# Design review: a minibinder against a DUF2116 family Zn-ribbon protein

Target, a DUF2116 family Zn-ribbon domain-containing protein from Clostridiaceae: MNKIYYCVDCKRIVSNNERCCYCNGNYLKEIVQGSPVNVIGTKQKGKVLKVEEDKVKLIVIDEAKNKLIKEYKIEQLKKSFIEKNTPK

Starting binder, 92 residues: PSIKETKKLVDLFLNRFLKRLSKRNKEMIIDMYDDTIEDYGEEGIEVFLIILVEMIRTGQHSKELKSVVKKDKELKKQFKIMMKYSDMIKNQ

The site lies mostly on the target's strands. It includes nonpolar Leu49, Ile59, Ile61 and Ile69, lysines at 45, 47, 50, 65 and 67, the segment around Gln33 and Gly34, and a loop carrying Ile82 and Lys84. The binder meets it with helices 2, 3 and 5 and the loop after helix 3.

All structures and binding outcomes here are computed by a model, and none is measured. Each trial makes one replacement in the binder and is compared with the baseline, the best design up to that point.

## Trial 1: p.Ile51Arg

Computed binding goes down sharply with p.Ile51Arg. In the baseline, this helix 3 isoleucine rests against target Gln33, Gly34, Lys47 and Ile59; with arginine, the model cannot place the binder reliably. A long, positive side chain probably fits poorly between a lysine and a nonpolar surface.

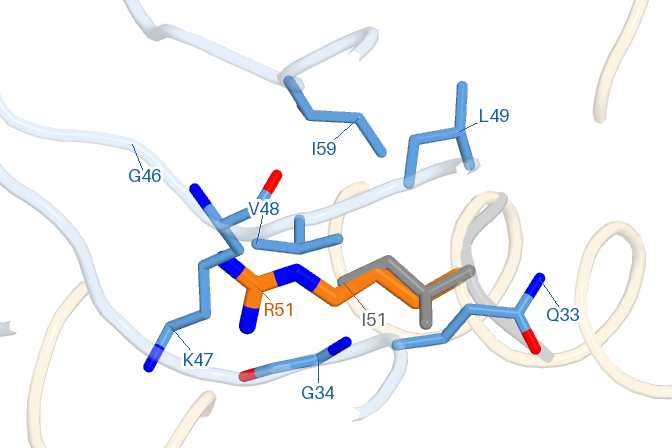
Binder p.Ile51Arg, overlaid on the baseline pose near target Gln33, Gly34, Lys47 and Ile59, with the old side chain gray, the new one orange and target residues blue. Only one of the repeated predictions is pictured each time, with dashes for its possible hydrogen bonds; the text goes by what most predictions agree on, which may be fewer bonds.

## Trial 2: p.Met55Arg

With p.Met55Arg, further along helix 3, the design is predicted to bind far more weakly. The methionine lies against target Gln33, whereas the variant has no dependable bound arrangement. Added positive charge may be unwelcome at this lysine-rich site, though the lone contact does not explain so large a drop.

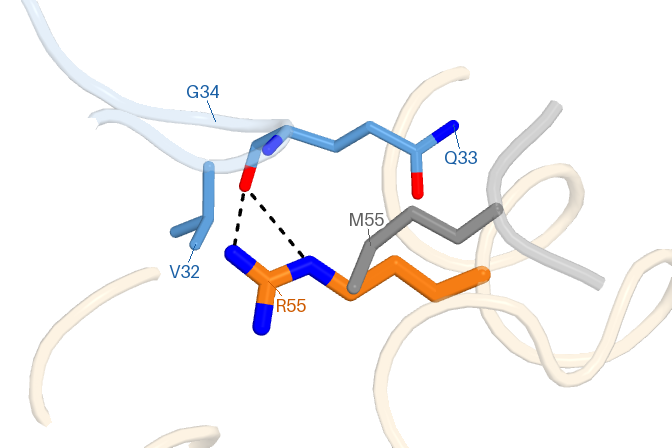
Binder p.Met55Arg with target Val32, Gln33 and Gly34.

## Trial 3: p.Asp35Phe

The helix 2 replacement p.Asp35Phe makes the design less likely to bind, by the model. The aspartate touches target Ile82 and forms a salt bridge, a pairing of opposite charges, with target Lys84. The variant's placement is uncertain, but phenylalanine cannot make that bridge, which plausibly accounts for the loss.

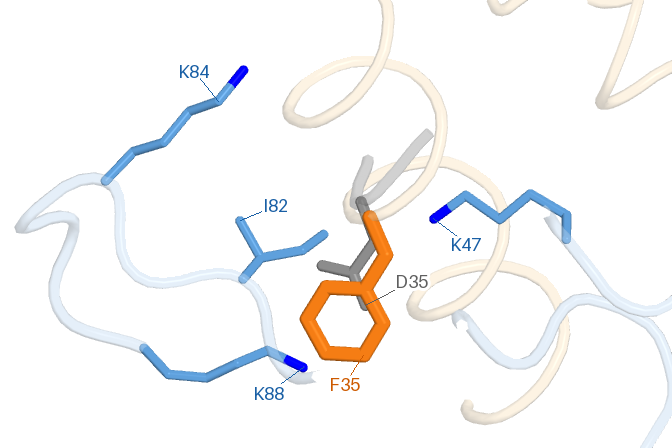
Binder p.Asp35Phe with target Lys47, Ile82 and Lys84.

## Trial 4: p.Glu43Asp

Computed binding goes up with p.Glu43Asp, which enters the baseline. The helix 3 glutamate leans on target Lys65 and forms a salt bridge only with target Lys67. Aspartate bridges to both and lies against Lys67, suggesting that a side chain one carbon shorter positions the same charge better. Elsewhere, binder Tyr40 gains contact with target Lys45, and binder Glu54 loses its packing against target Lys50.

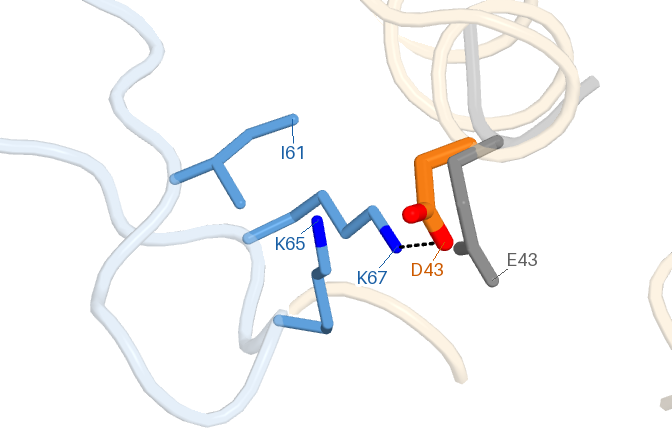
Binder p.Glu43Asp with target Ile61, Lys65 and Lys67.

## Trial 5: p.Ile51Arg

Repeated on the baseline carrying Asp43, p.Ile51Arg is again predicted to bind much more weakly. The isoleucine still meets target Gln33, Gly34, Lys47 and Ile59, and arginine again leaves the model without a trustworthy complex. The extra charge pairing earlier in helix 3 apparently cannot compensate.

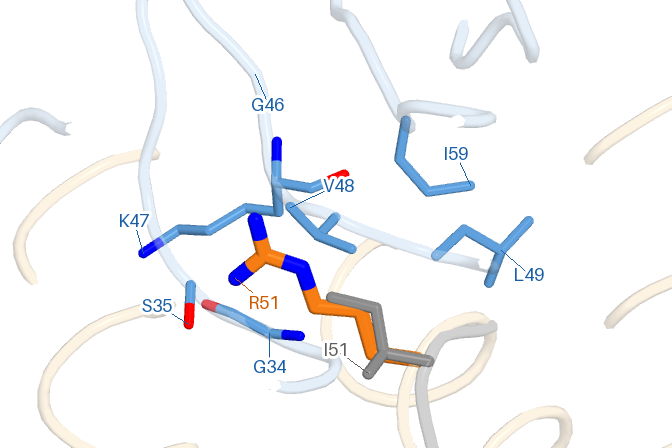
Binder p.Ile51Arg, overlaid on the baseline pose near target Gly34, Lys47, Leu49 and Ile59.

## Trial 6: p.Gln60His

Computed binding holds about level with p.Gln60His, so glutamine stays. In this baseline the loop glutamine only grazes target Met1, Asn2, Gln33, Lys50 and Val51. Histidine settles against target Met1, but that contact at the end of the chain seems to add little.

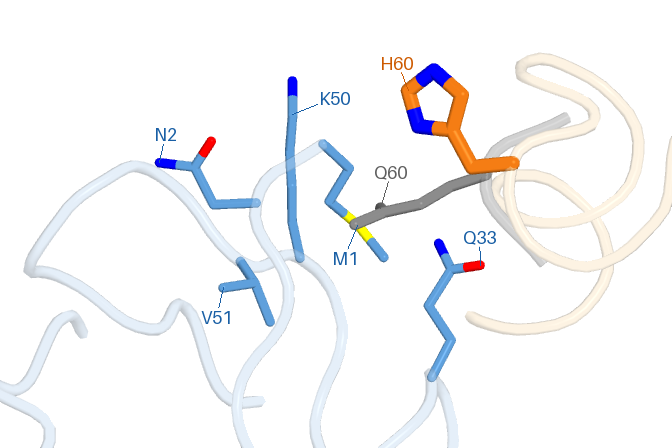
Binder p.Gln60His with target Met1, Asn2, Gln33, Lys50 and Val51.

## Trial 7: p.Ile89Trp

By the model, p.Ile89Trp in helix 5 leaves the design far less likely to bind. Isoleucine contacts target Lys67; tryptophan keeps that contact and also reaches target Ile69, while binder Arg57 no longer sits near the like charge of target Lys50. These changes look favorable and do not explain the result. The bulky ring may disturb how the helix sits.

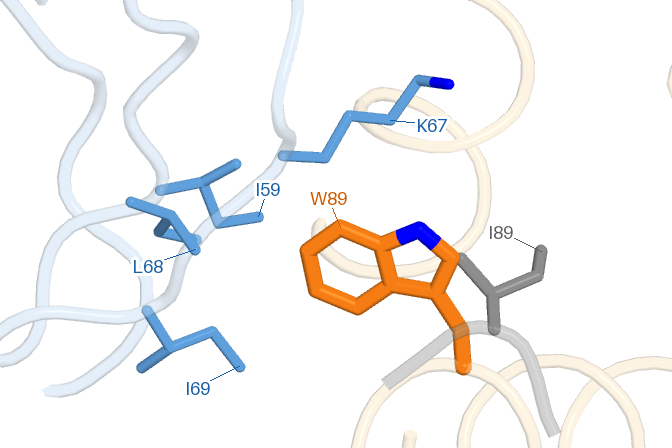
Binder p.Ile89Trp, with the baseline binder overlaid on the new pose, near target Ile59, Lys67, Leu68 and Ile69.

## Trial 8: p.Val47Tyr

The replacement p.Val47Tyr sends computed binding steeply down. This helix 3 valine nestles against target Ile59 and Ile61, a match of branched nonpolar side chains. No reliable pose emerges with tyrosine, whose ring and polar hydroxyl are probably too much for that space.

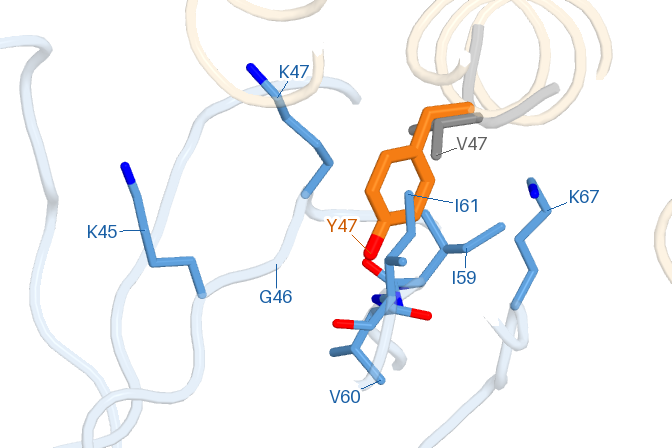
Binder p.Val47Tyr with target Lys47, Ile59, Ile61 and Lys67.

## Trial 9: p.Thr36Tyr

The design is predicted to bind more tightly with p.Thr36Tyr, and the replacement is carried forward. From helix 2, threonine scarcely reaches target Lys47. Tyrosine lies against target Gly34 and Lys47 and hydrogen bonds to the Gly34 backbone, so it likely fills a gap and anchors its hydroxyl there.

Neighboring contacts shift too. Binder Asp39 moves its packing from target Lys47 to Lys45, where it adds a backbone hydrogen bond, and binder Ile51 trades target Gly34 for Leu49.

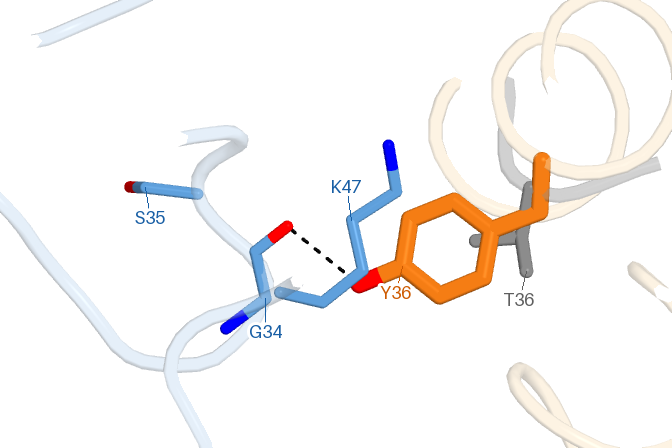
Binder p.Thr36Tyr with target Gly34, Ser35 and Lys47.

## Trial 10: p.Tyr40Trp

With p.Tyr40Trp, computed binding is essentially unchanged, and the baseline stands. The helix 2 tyrosine contacts target Lys45, Lys47 and Ile61, and tryptophan adds target Gly46 and Val60. Binder Asp35 also gains contact with target Pro36 and a salt bridge to target Lys47. However, binder Asp39 loses its backbone hydrogen bond, and binder Glu38 and Ile89 part from target Ile82 and Lys67, respectively. Gains and losses may cancel, or the position may matter little.

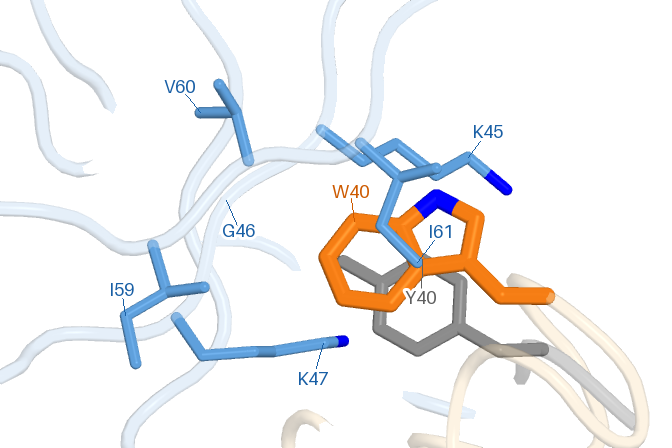
Binder p.Tyr40Trp with target Lys45, Gly46, Lys47, Val60 and Ile61.

## Trial 11: p.Gln60Lys

Computed binding goes down with p.Gln60Lys. Old and new loop residues alike merely brush target Gln33, so direct contacts offer no explanation. Binder Asp39 does lose its backbone hydrogen bond with target Lys45, and the added positive charge may be disfavored near target Lys50.

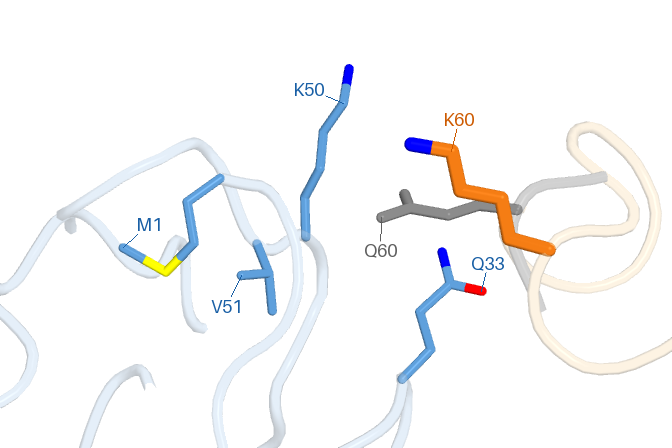
Binder p.Gln60Lys with target Met1, Gln33, Lys50 and Val51.

## Trial 12: p.Lys90Leu

The model finds the design more likely to bind with p.Lys90Leu, which joins the baseline. The helix 5 lysine touches target Ile69, while leucine meets both Leu68 and Ile69 of the target. A nonpolar side chain presumably suits this pair better, and shedding a positive charge may help. Binder Tyr40 also gains a hydrogen bond to target Lys47.

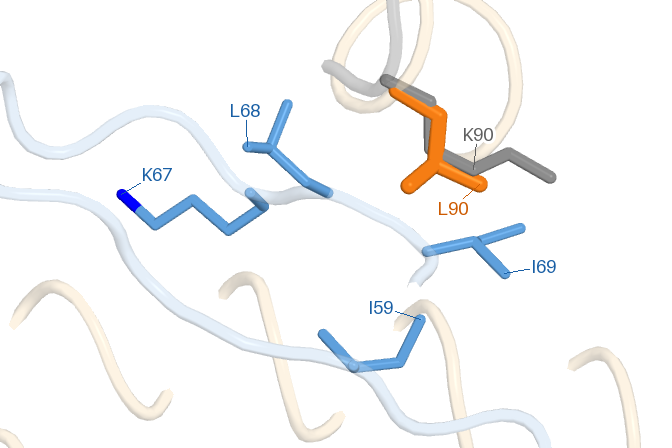
Binder p.Lys90Leu with target Lys67, Leu68 and Ile69.

## Trial 13: p.Tyr40Ala

The p.Tyr40Ala variant is predicted to bind about as tightly as the baseline and is not adopted. Alanine gives up tyrosine's contacts with target Lys45 and Lys47, including the hydrogen bond, and only skims target Ile61. Binder Asp39 and Ile51 lose packing against target Lys45 and Ile59, respectively, while binder Asp43 gains it against target Lys65 and binder Arg57 is no longer close to target Lys50. For all its contacts, the ring appears dispensable.

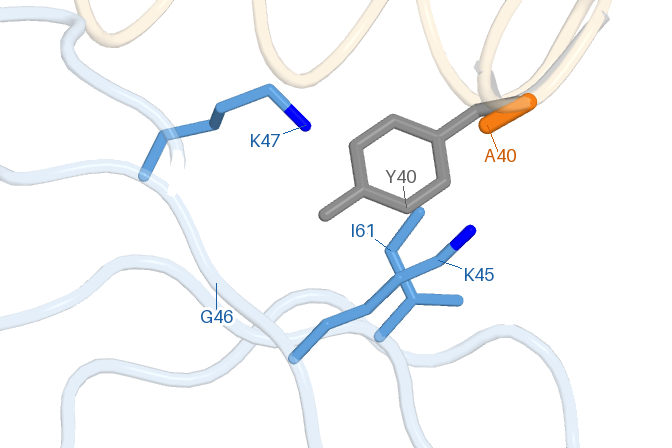
Binder p.Tyr40Ala with target Lys45, Lys47 and Ile61.

## Trial 14: p.Glu38Arg

Reversing a helix 2 charge with p.Glu38Arg hardly moves computed binding, and glutamate remains. Both side chains rest on target Ile82. The baseline glutamate has no salt bridge to the target, which may be why a positive residue is tolerated here.

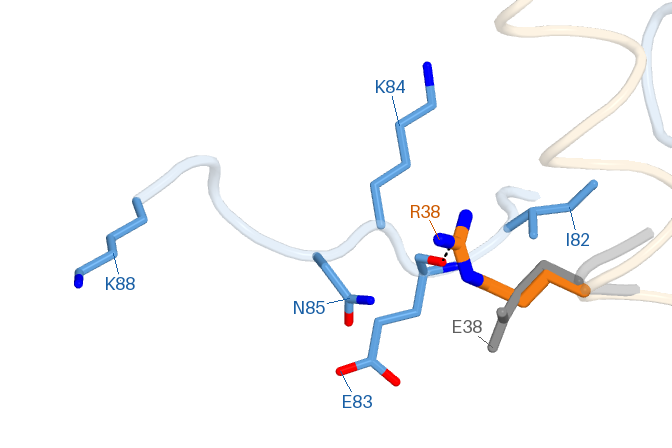
Binder p.Glu38Arg with target Ile82, Glu83 and Lys84.

## Trial 15: p.Tyr40Gln

By the model, the design is about as likely to bind with p.Tyr40Gln, so tyrosine is retained. Glutamine preserves the hydrogen bond to target Lys47 and the contact with target Ile61, but neither it nor binder Asp39 packs against target Lys45. Together with tryptophan and alanine, this suggests that binder position 40 is permissive in both size and polarity.

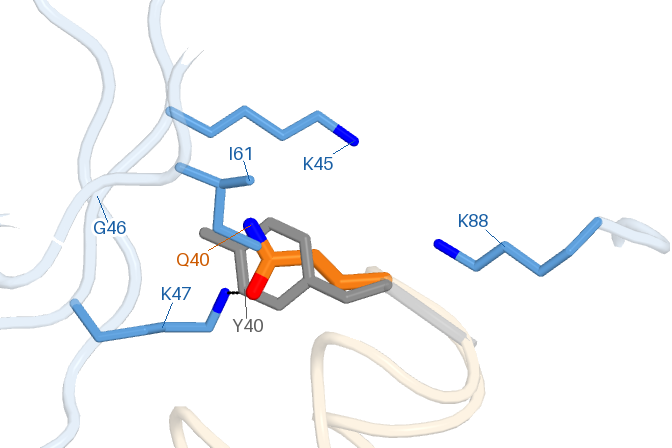
Binder p.Tyr40Gln with target Lys45, Lys47 and Ile61.

## Trial 16: p.Asp39Gly

With p.Asp39Gly, the design is predicted to bind far more weakly. The helix 2 aspartate forms salt bridges with target Lys45 and Lys47, has a backbone hydrogen bond with Lys45, and lies against target Lys45 and Ile82. Glycine keeps only a faint touch on Ile82.

The losses spread: binder Asp35 loses its bridge to target Lys84, and binder Glu38 and Tyr40 lose contact with target Ile82 and Lys45, respectively. The aspartate probably holds this stretch against the target, and flexible glycine may also destabilize the helix.

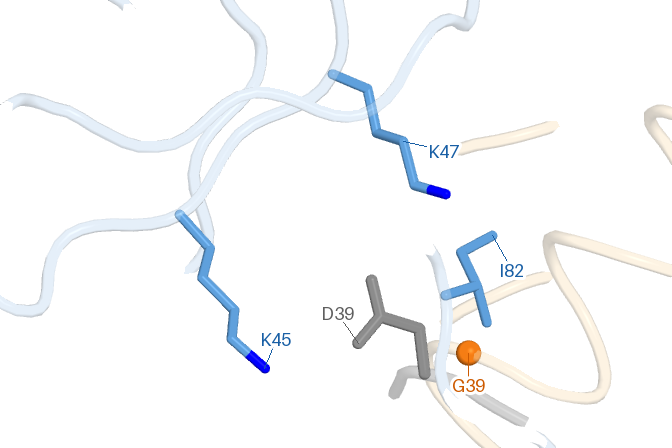
Binder p.Asp39Gly with target Lys45, Lys47 and Ile82.

## The design with p.Glu43Asp, p.Thr36Tyr and p.Lys90Leu

Best design overall: PSIKETKKLVDLFLNRFLKRLSKRNKEMIIDMYDDYIEDYGEDGIEVFLIILVEMIRTGQHSKELKSVVKKDKELKKQFKIMMKYSDMILNQ

It carries these three replacements and is predicted to bind far more tightly than the starting binder, with a confidently modelled interface.

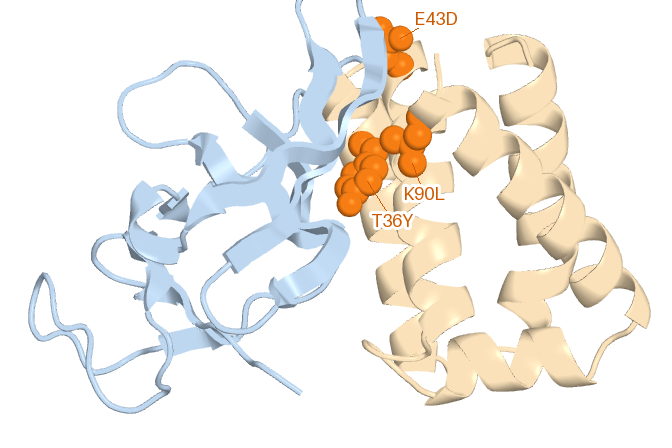
The whole final complex, with the target pale blue, the binder pale orange and the side chains of binder Tyr36, Asp43 and Leu90 as orange spheres.

## What this target wants from a binder

The predictions favor acidic side chains that pair with the target's lysines: binder Asp39 with Lys45 and Lys47, binder Asp35 with Lys84, and binder Asp43, in preference to glutamate, with Lys65 and Lys67. Binder Glu46 and Glu54 also form salt bridges, though no trial tests them.

Against the nonpolar strand surface, they favor aliphatic residues of modest size: binder Val47 on target Ile59 and Ile61, binder Ile51 on target Leu49 and Ile59, and binder Leu90 on target Leu68 and Ile69, with binder Ile89 alongside. Tyrosine is favored at binder position 36, where it reaches the backbone of target Gly34. Binder position 40 accepts varied side chains, position 38 tolerates arginine, and position 60 tolerates histidine.

In the binder, the predictions argue against arginine at 51 or 55, lysine at 60, large aromatic rings at 47 or 89, and giving up the aspartate at 35 or 39.